# Side-chain requirements for a minibinder against a PadR family regulator

A protein surface built from strands and loops poses a mixed chemical problem. Nonpolar side chains lie beside charged ones and exposed backbone groups, and a binder must cover them without stripping water from polar atoms that it cannot then pair. The site examined here, on a bacterial DNA-binding transcriptional regulator of the PadR family, was of this kind.

Target sequence: MAREQLKTLTEPMYYILLTLTDPQHGYGIMQEVDRRTEGRVKIGAGTLYNLLSRFEEENIIVQMAEENRRKIYTITDKGLDILKDEYQRLKQLVSDGRDILEGRRWPNEK

Starting minibinder, 68 residues: SFAGLTPKARKALKRLQKVYKKFTKKYRKMIAFYAAAGQKKKLGQAVRQFKRFQNWYKRQVKEIIAAQ

Co-folded model of the target and the binder:
């Protein structure tokens, strides 16, 4: 698998990793992403488990424990570095656009 | 002590304690192995993951007690 896809995160990937800074099972991840984004991001079960499998294979997350026959996942040191790098990238994108998008009055603005 | 808890909370806590014992044993074996093998990076990773697991356990106990 090409590692360039792990340099930037898709929106579901970002929220899954953000959630897994606290240990959680699969259904709990979907609930937390929905809650945190107020419904803007909904991750289907198929997408979730495909991403969890990929993240686990790449040592981005790990199965920390198992409870009630549910795998409990948590982010690894590698995963946390990836998440932090993506957070900084997003902050830079916002910063680069601020003078244009916040500093100007566009023709249709009140 | 489980004596002041509802039957549902008591059952959940007993199950959680079994999980804690099982995975504590696994983490201790992993840490001992990496320490003996001189694998400092993997040792550090295992120690941090064990700490996350212990903190998760404490939160689960707290939630079970609060929910009864």
């Amino acid at each position: 698998m090409a590692r360039e896809q792990l340099k930037t995160l898709t929106e579901p990937m970002y929220y899954i990793l953000l959630t897994l800074t606290d240990p959680q099972h699969g259904y709990g991840i979907m609930q937390e992403v929905d809650r945190r984004t107020e419904g803007r991001v909904k991750i289907g079960a198929g997408t979730l488990y495909n991403l969890l499998s990929r993240f686990e294979e790449e040592n981005i997350i790990v199965q920390m424990a198992e409870e009630n026959r549910r795998k409990i996942y948590t982010i690894t040191d590698k995963g946390l570095d990836i998440l932090k790098d993506e957070y900084q990238r997003l902050k830079q994108l916002v910063s680069d656009g601020r003078d244009i998008l916040e500093g100007r009055r566009w023709p249709n603005e009140k | 002590s489980f004596a002041g808890l509802t039957p549902k909370a008591r059952k959940a806590l007993k199950r959680l304690q079994k999980v804690y014992k099982k995975f504590t044993k696994k983490y201790r074996k992993m840490i001992a192995f990496y320490a003996a093998a001189g694998q400092k990076k993997k040792l550090g990773q295992a120690v941090r993951q064990f700490k996350r697991f212990q903190n998760w356990y404490k939160r689960q106990v707290k939630e079970i007690i609060a929910a009864q």

All structures and binding effects described here were inferred by computation, and none was observed experimentally.

The target presented strand residues Val62, Met64, Ala65, Glu66, Glu67, Ile72 and Thr74, together with Asp22, Pro23 and Asn68 in loops and Asp77 in a helix. The starting binder met this surface with Arg15, Val19, Phe23 and Tyr27 on helix 1, and Arg48, Gln49, Arg52, Phe53 and Trp56 on helix 2. Each mutant was made from, and ranked against, the best design up to that point, called the template.

## 1. Q45K

The Q45K swap on helix 2 reduced predicted binding, and the starting design remained the template. Gln45 had only grazed the target's Asp77. A lysine might have been expected to pair with that carboxylate, but the mutant could not be placed reliably on the target. So marginal an original contact did not explain the loss.

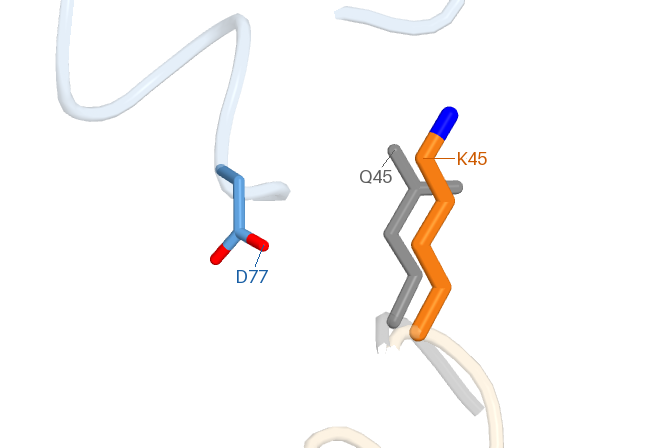
Q45K beside the target's Asp77, with the old side chain in gray, the new one in orange and target residues in blue. Here and below, any dashes link polar atoms that lie close in one sampled model; a bond that most other predictions lack is treated as absent in the text.

## 2. A3K

Predicted binding was essentially unchanged by A3K, which was not carried forward. Position 3 lay in a binder loop, where neither alanine nor lysine touched the target consistently. Elsewhere, the binder's Arg52 gained a hydrogen bond to the target backbone at Ile75, with no evident benefit.

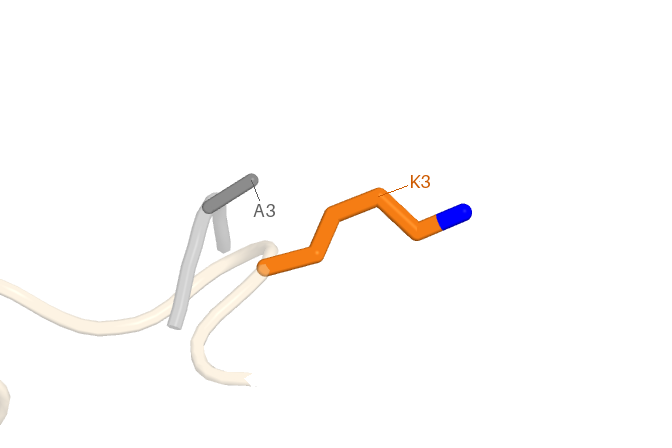
A3K, with no target residue near enough to be drawn.

## 3. R52Y

With R52Y, predicted binding was reduced, so the template kept its arginine. From helix 2, Arg52 had hydrogen-bonded to the target backbone at Thr21, whereas the tyrosine mutant had no well-defined binding geometry. A rigid aromatic ring may have been harder to accommodate here than a flexible chain.

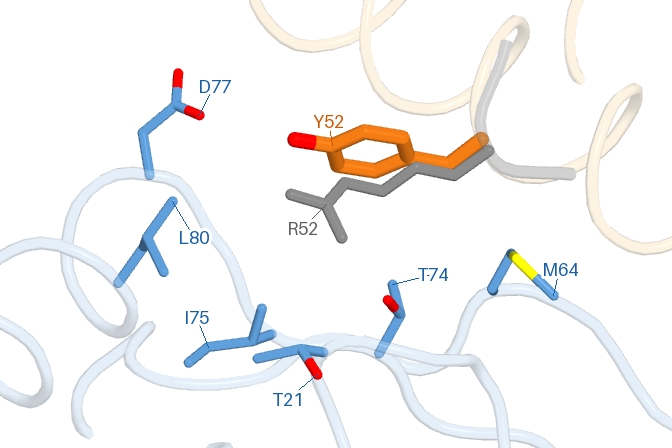
R52Y among target residues Thr21, Met64, Thr74, Ile75, Asp77 and Leu80.

## 4. R15F

R15F, on helix 1, reduced predicted binding and was set aside. Arg15 had both rested against the target's Asn68 and formed a hydrogen bond with it. Phenylalanine has no side-chain donor to offer this polar loop residue, which may account for the result, although the mutant complex was too uncertain for its contacts to be read.

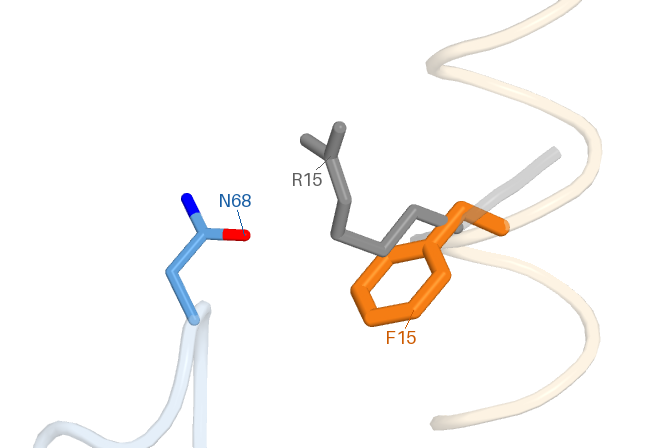
R15F next to the target's Asn68.

## 5. F53V

The F53V mutant left predicted binding about unchanged and did not replace the template. Phe53, on helix 2, had covered the target's Met64 and Ala65, while valine reached only Met64, and the binder shifted. Its Phe23 moved from Ala65 and Glu66 onto Met64, and its Tyr27 lost a hydrogen bond to the Met64 backbone. Meanwhile, binder Arg52 gained a salt bridge with the target's Asp77, and binder Trp56 came against Asp22. These new contacts plausibly compensated for the smaller nonpolar side chain.

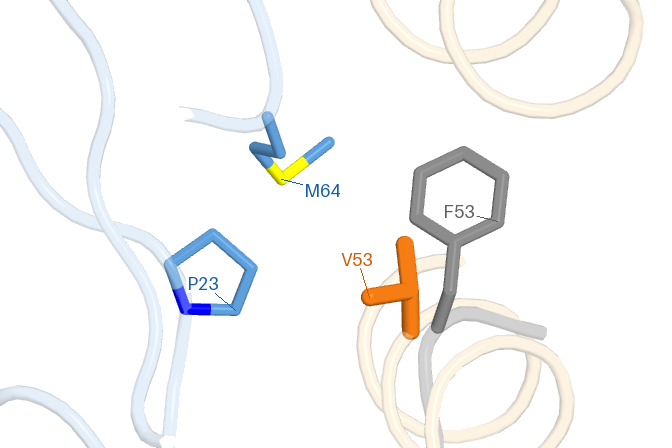
F53V with the target's Pro23 and Met64, the old binder superimposed on the new pose.

## 6. F53E

Predicted binding was greatly reduced by F53E, and phenylalanine was retained. No dependable arrangement emerged to replace the ring's packing against the target's Met64 and Ala65. Since valine had been tolerated, charge was a likelier cause than loss of aromaticity: a carboxylate is costly to bury against nonpolar groups, particularly near an already acidic stretch of the target.

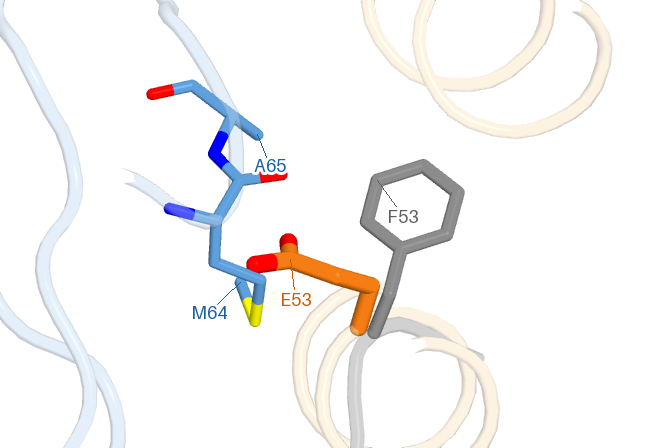
F53E with the target's Met64 and Ala65, the mutant superimposed on the template's pose.

## 7. Q49S

Q49S reduced predicted binding and was not kept. In the template, Gln49 reached from helix 2 to hydrogen-bond with the target backbone at Ile75, but the mutant's position on the target was uncertain. Serine was probably too short either to make that bond or to offer useful packing in its place.

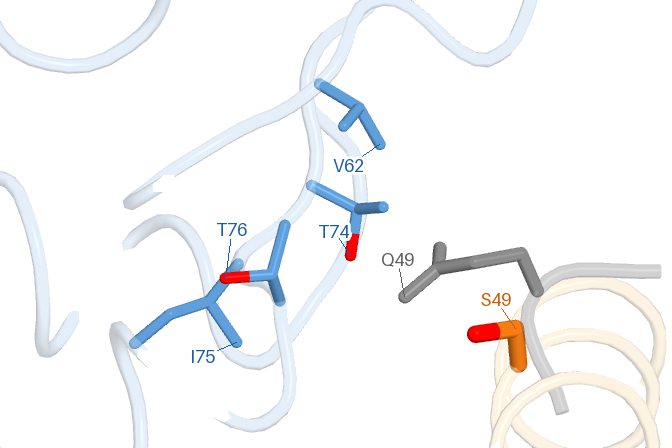
Q49S near target residues Val62, Thr74, Ile75 and Thr76.

## 8. R15Y

For R15Y, predicted binding was reduced, and the template stood. The swap removed arginine's packing and hydrogen bond at the target's Asn68 and yielded no trustworthy model of the complex. Tyrosine carries a hydroxyl, yet it fell short as phenylalanine had, suggesting that this loop was better served by arginine's flexible reach or positive charge than by a ring.

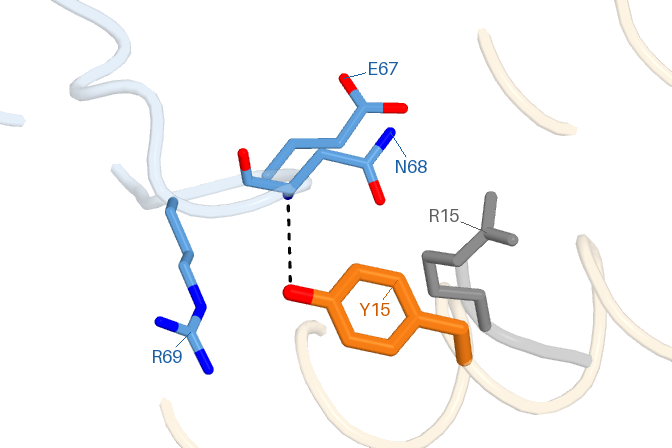
R15Y beside the target's Glu67, Asn68 and Arg69.

## 9. F23Y

F23Y improved predicted binding, and this mutant became the template. Phe23, on helix 1, had lain against the target's Ala65 and Glu66. Tyrosine preserved the packing on Ala65 and formed a hydrogen bond to the Glu66 backbone, while the binder's Arg52 gained one to the target backbone at Ile75. The added hydroxyl probably helped by pairing a polar group of the strand while the ring went on covering nonpolar surface.

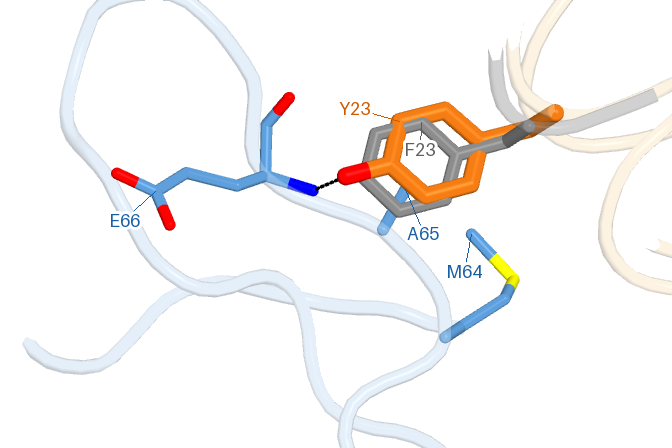
F23Y alongside target residues Met64, Ala65 and Glu66.

## 10. R52T

Predicted binding was improved by R52T, giving a template that carried F23Y+R52T. Arginine's hydrogen bond to the target backbone at Ile75 gave way to threonine's packing against Pro23 and Thr74. A compact, branched side chain may have fitted between these target residues with less loss of freedom than a long arginine. A preference for compactness would also agree with the earlier result for tyrosine at this position.

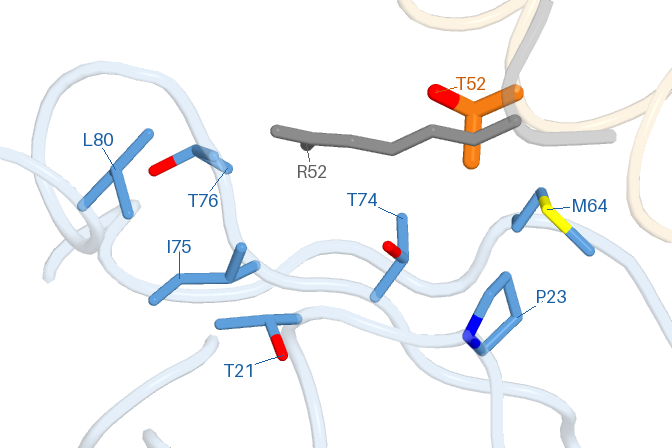
R52T amid target residues including Thr21, Pro23, Thr74 and Ile75.

## 11. Q60R

The Q60R swap on helix 2 sharply reduced predicted binding and was discarded. Gln60 had made no persistent contact with the target, and the arginine mutant could not be positioned with confidence. The contacts therefore offered no explanation for this large effect.

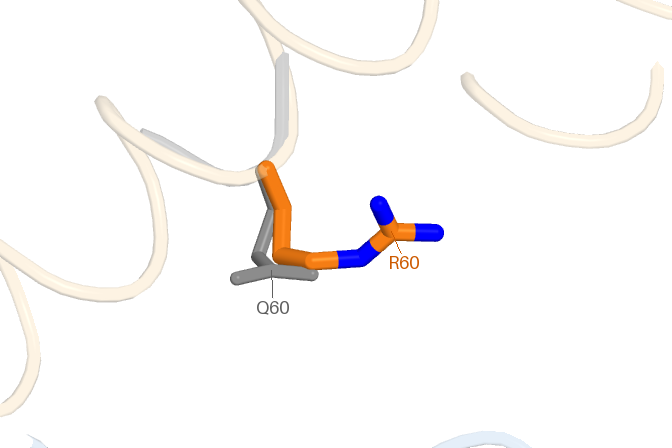
Q60R superimposed on the template's pose, with no target residue close enough to be drawn.

## 12. Q49K

With Q49K, predicted binding was greatly reduced, leaving the template as it was. In this template Gln49 only brushed the target's Val62, and the lysine mutant settled into no reliable binding mode. With so little contact to lose, the penalty more likely arose from bringing a charged amine toward nonpolar surface.

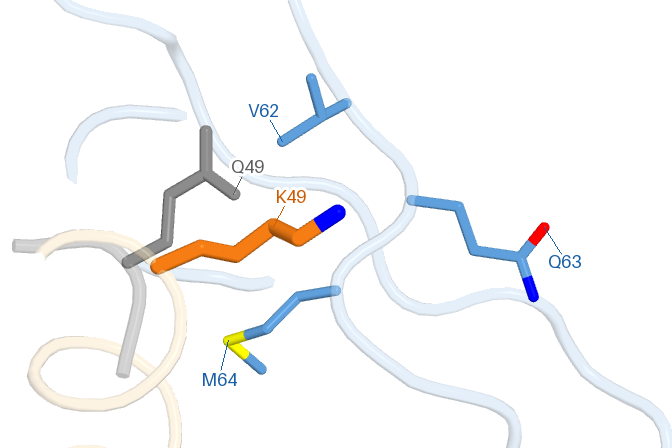
Q49K near the target's Val62, Gln63 and Met64.

## 13. Q49L

Q49L improved predicted binding, and the template became F23Y+R52T+Q49L. Where glutamine had scarcely reached the target's Val62, leucine packed against both Val62 and Met64. Burial of these hydrophobic side chains was the probable gain. The same reading fitted the other swaps at position 49, since serine would offer the patch too little surface and lysine an unpaired charge.

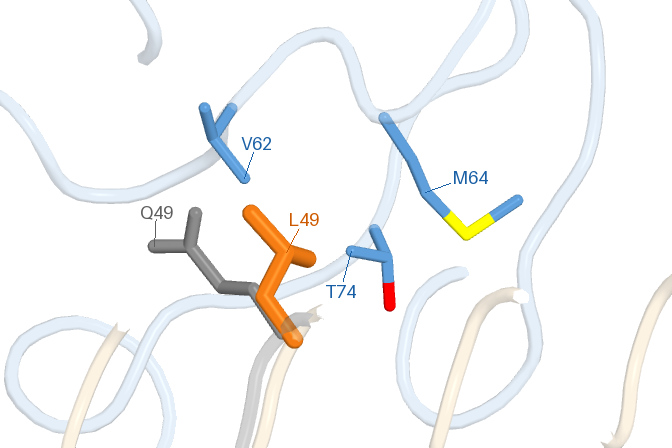
Q49L with target residues Val62, Met64 and Thr74.

## 14. W56M

Predicted binding was strongly reduced in the W56M mutant, so tryptophan stayed. From helix 2, Trp56 had spanned the target's Pro23, Met64, Glu67 and Ile72. Methionine still touched Pro23, Met64 and Ile72 but no longer reached Glu67. The size of the penalty suggested that a thin, flexible chain could not reproduce the broad, rigid surface of the indole, even with mostly the same neighbours.

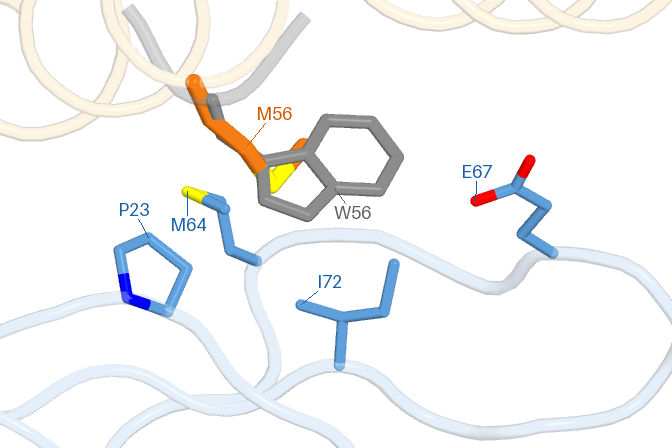
W56M among the target's Pro23, Met64, Glu67 and Ile72.

## 15. Y27I

Y27I reduced predicted binding and was not adopted. Tyr27, on helix 1, had hydrogen-bonded to the target backbone at Met64, whereas isoleucine, shorter and lacking a hydroxyl, made no lasting contact. Packing was also lost between binder Arg15 and target Asn68, and between binder Leu49 and target Val62. The tyrosine may thus have helped to seat both helices.

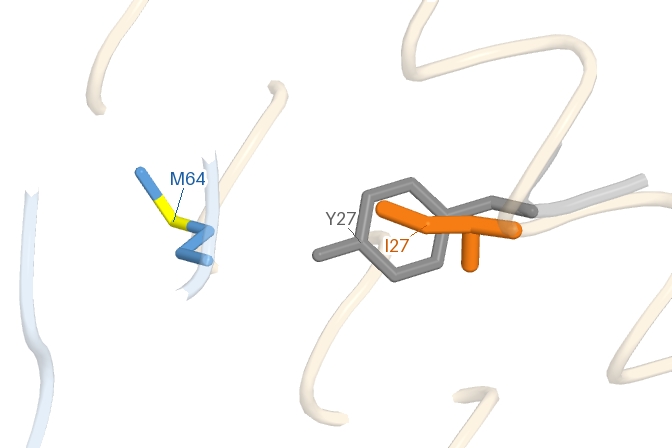
Y27I beside the target's Met64.

## 16. F53G

F53G greatly reduced predicted binding, and the template was retained. Glycine left no side chain to cover the target's Met64 and Ala65, and no credible complex was obtained. It probably opened a gap in the interface and may also have loosened helix 2. Taken with the valine and glutamate mutants, this pointed to a need for some nonpolar bulk at position 53.

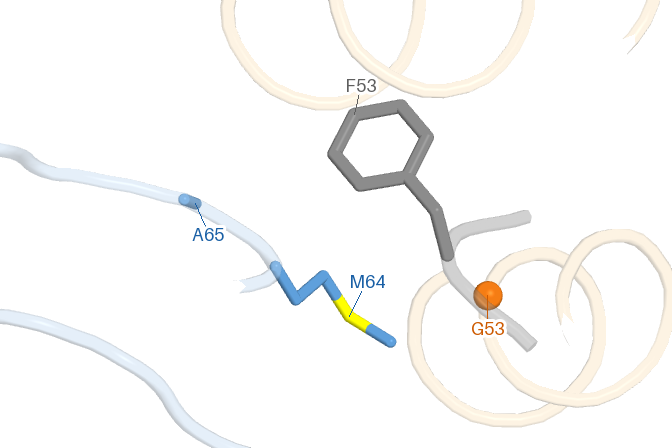
F53G with target residues Met64 and Ala65.

## The highest-ranked design

The best design overall carried F23Y+R52T+Q49L. Its predicted binding was greatly improved over that of the start, and its interface was modelled with confidence.

Final sequence: SFAGLTPKARKALKRLQKVYKKYTKKYRKMIAFYAAAGQKKKLGQAVRLFKTFQNWYKRQVKEIIAAQ

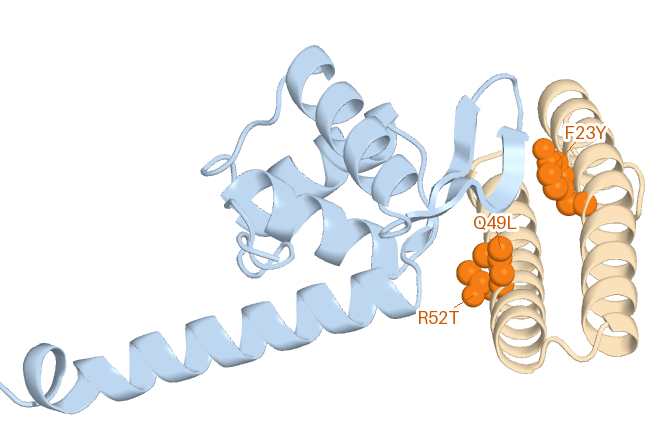
The whole final complex, with the target in pale blue, the binder in pale orange and the side chains that differ from the start as orange spheres.

## What the predictions favored at this site

The predictions favored a nonpolar face on helix 2, centred on the target's Met64. Leucine at binder position 49 covered Val62 and Met64, phenylalanine at 53 covered Met64 and Ala65, and tryptophan at 56 extended across Pro23, Met64, Glu67 and Ile72. Position 53 accepted valine in the starting design, with a shift in pose, but position 56 appeared to need its large ring. Position 52 was best served by a compact threonine, which in the final complex lay against the target's Pro23.

On helix 1, the favored side chains supplied hydrogen bonds: Tyr23 and Tyr27 to the target backbone at Glu66 and Met64 respectively, and Arg15 to Asn68. The binder's Leu16 and Val19 also packed against the target's Glu67, and its Arg48 formed a salt bridge with Asp77, although these positions were never varied.

The predictions disfavored charge against the nonpolar patch (lysine at 49, glutamate at 53), too little bulk there (serine at 49, glycine at 53, methionine at 56), aromatic rings at 15 or 52, and isoleucine in place of Tyr27. Added positive charge was no general remedy for the site's acidic residues, since it left predicted binding unchanged at binder position 3 and reduced it at 45 and, greatly, at 60.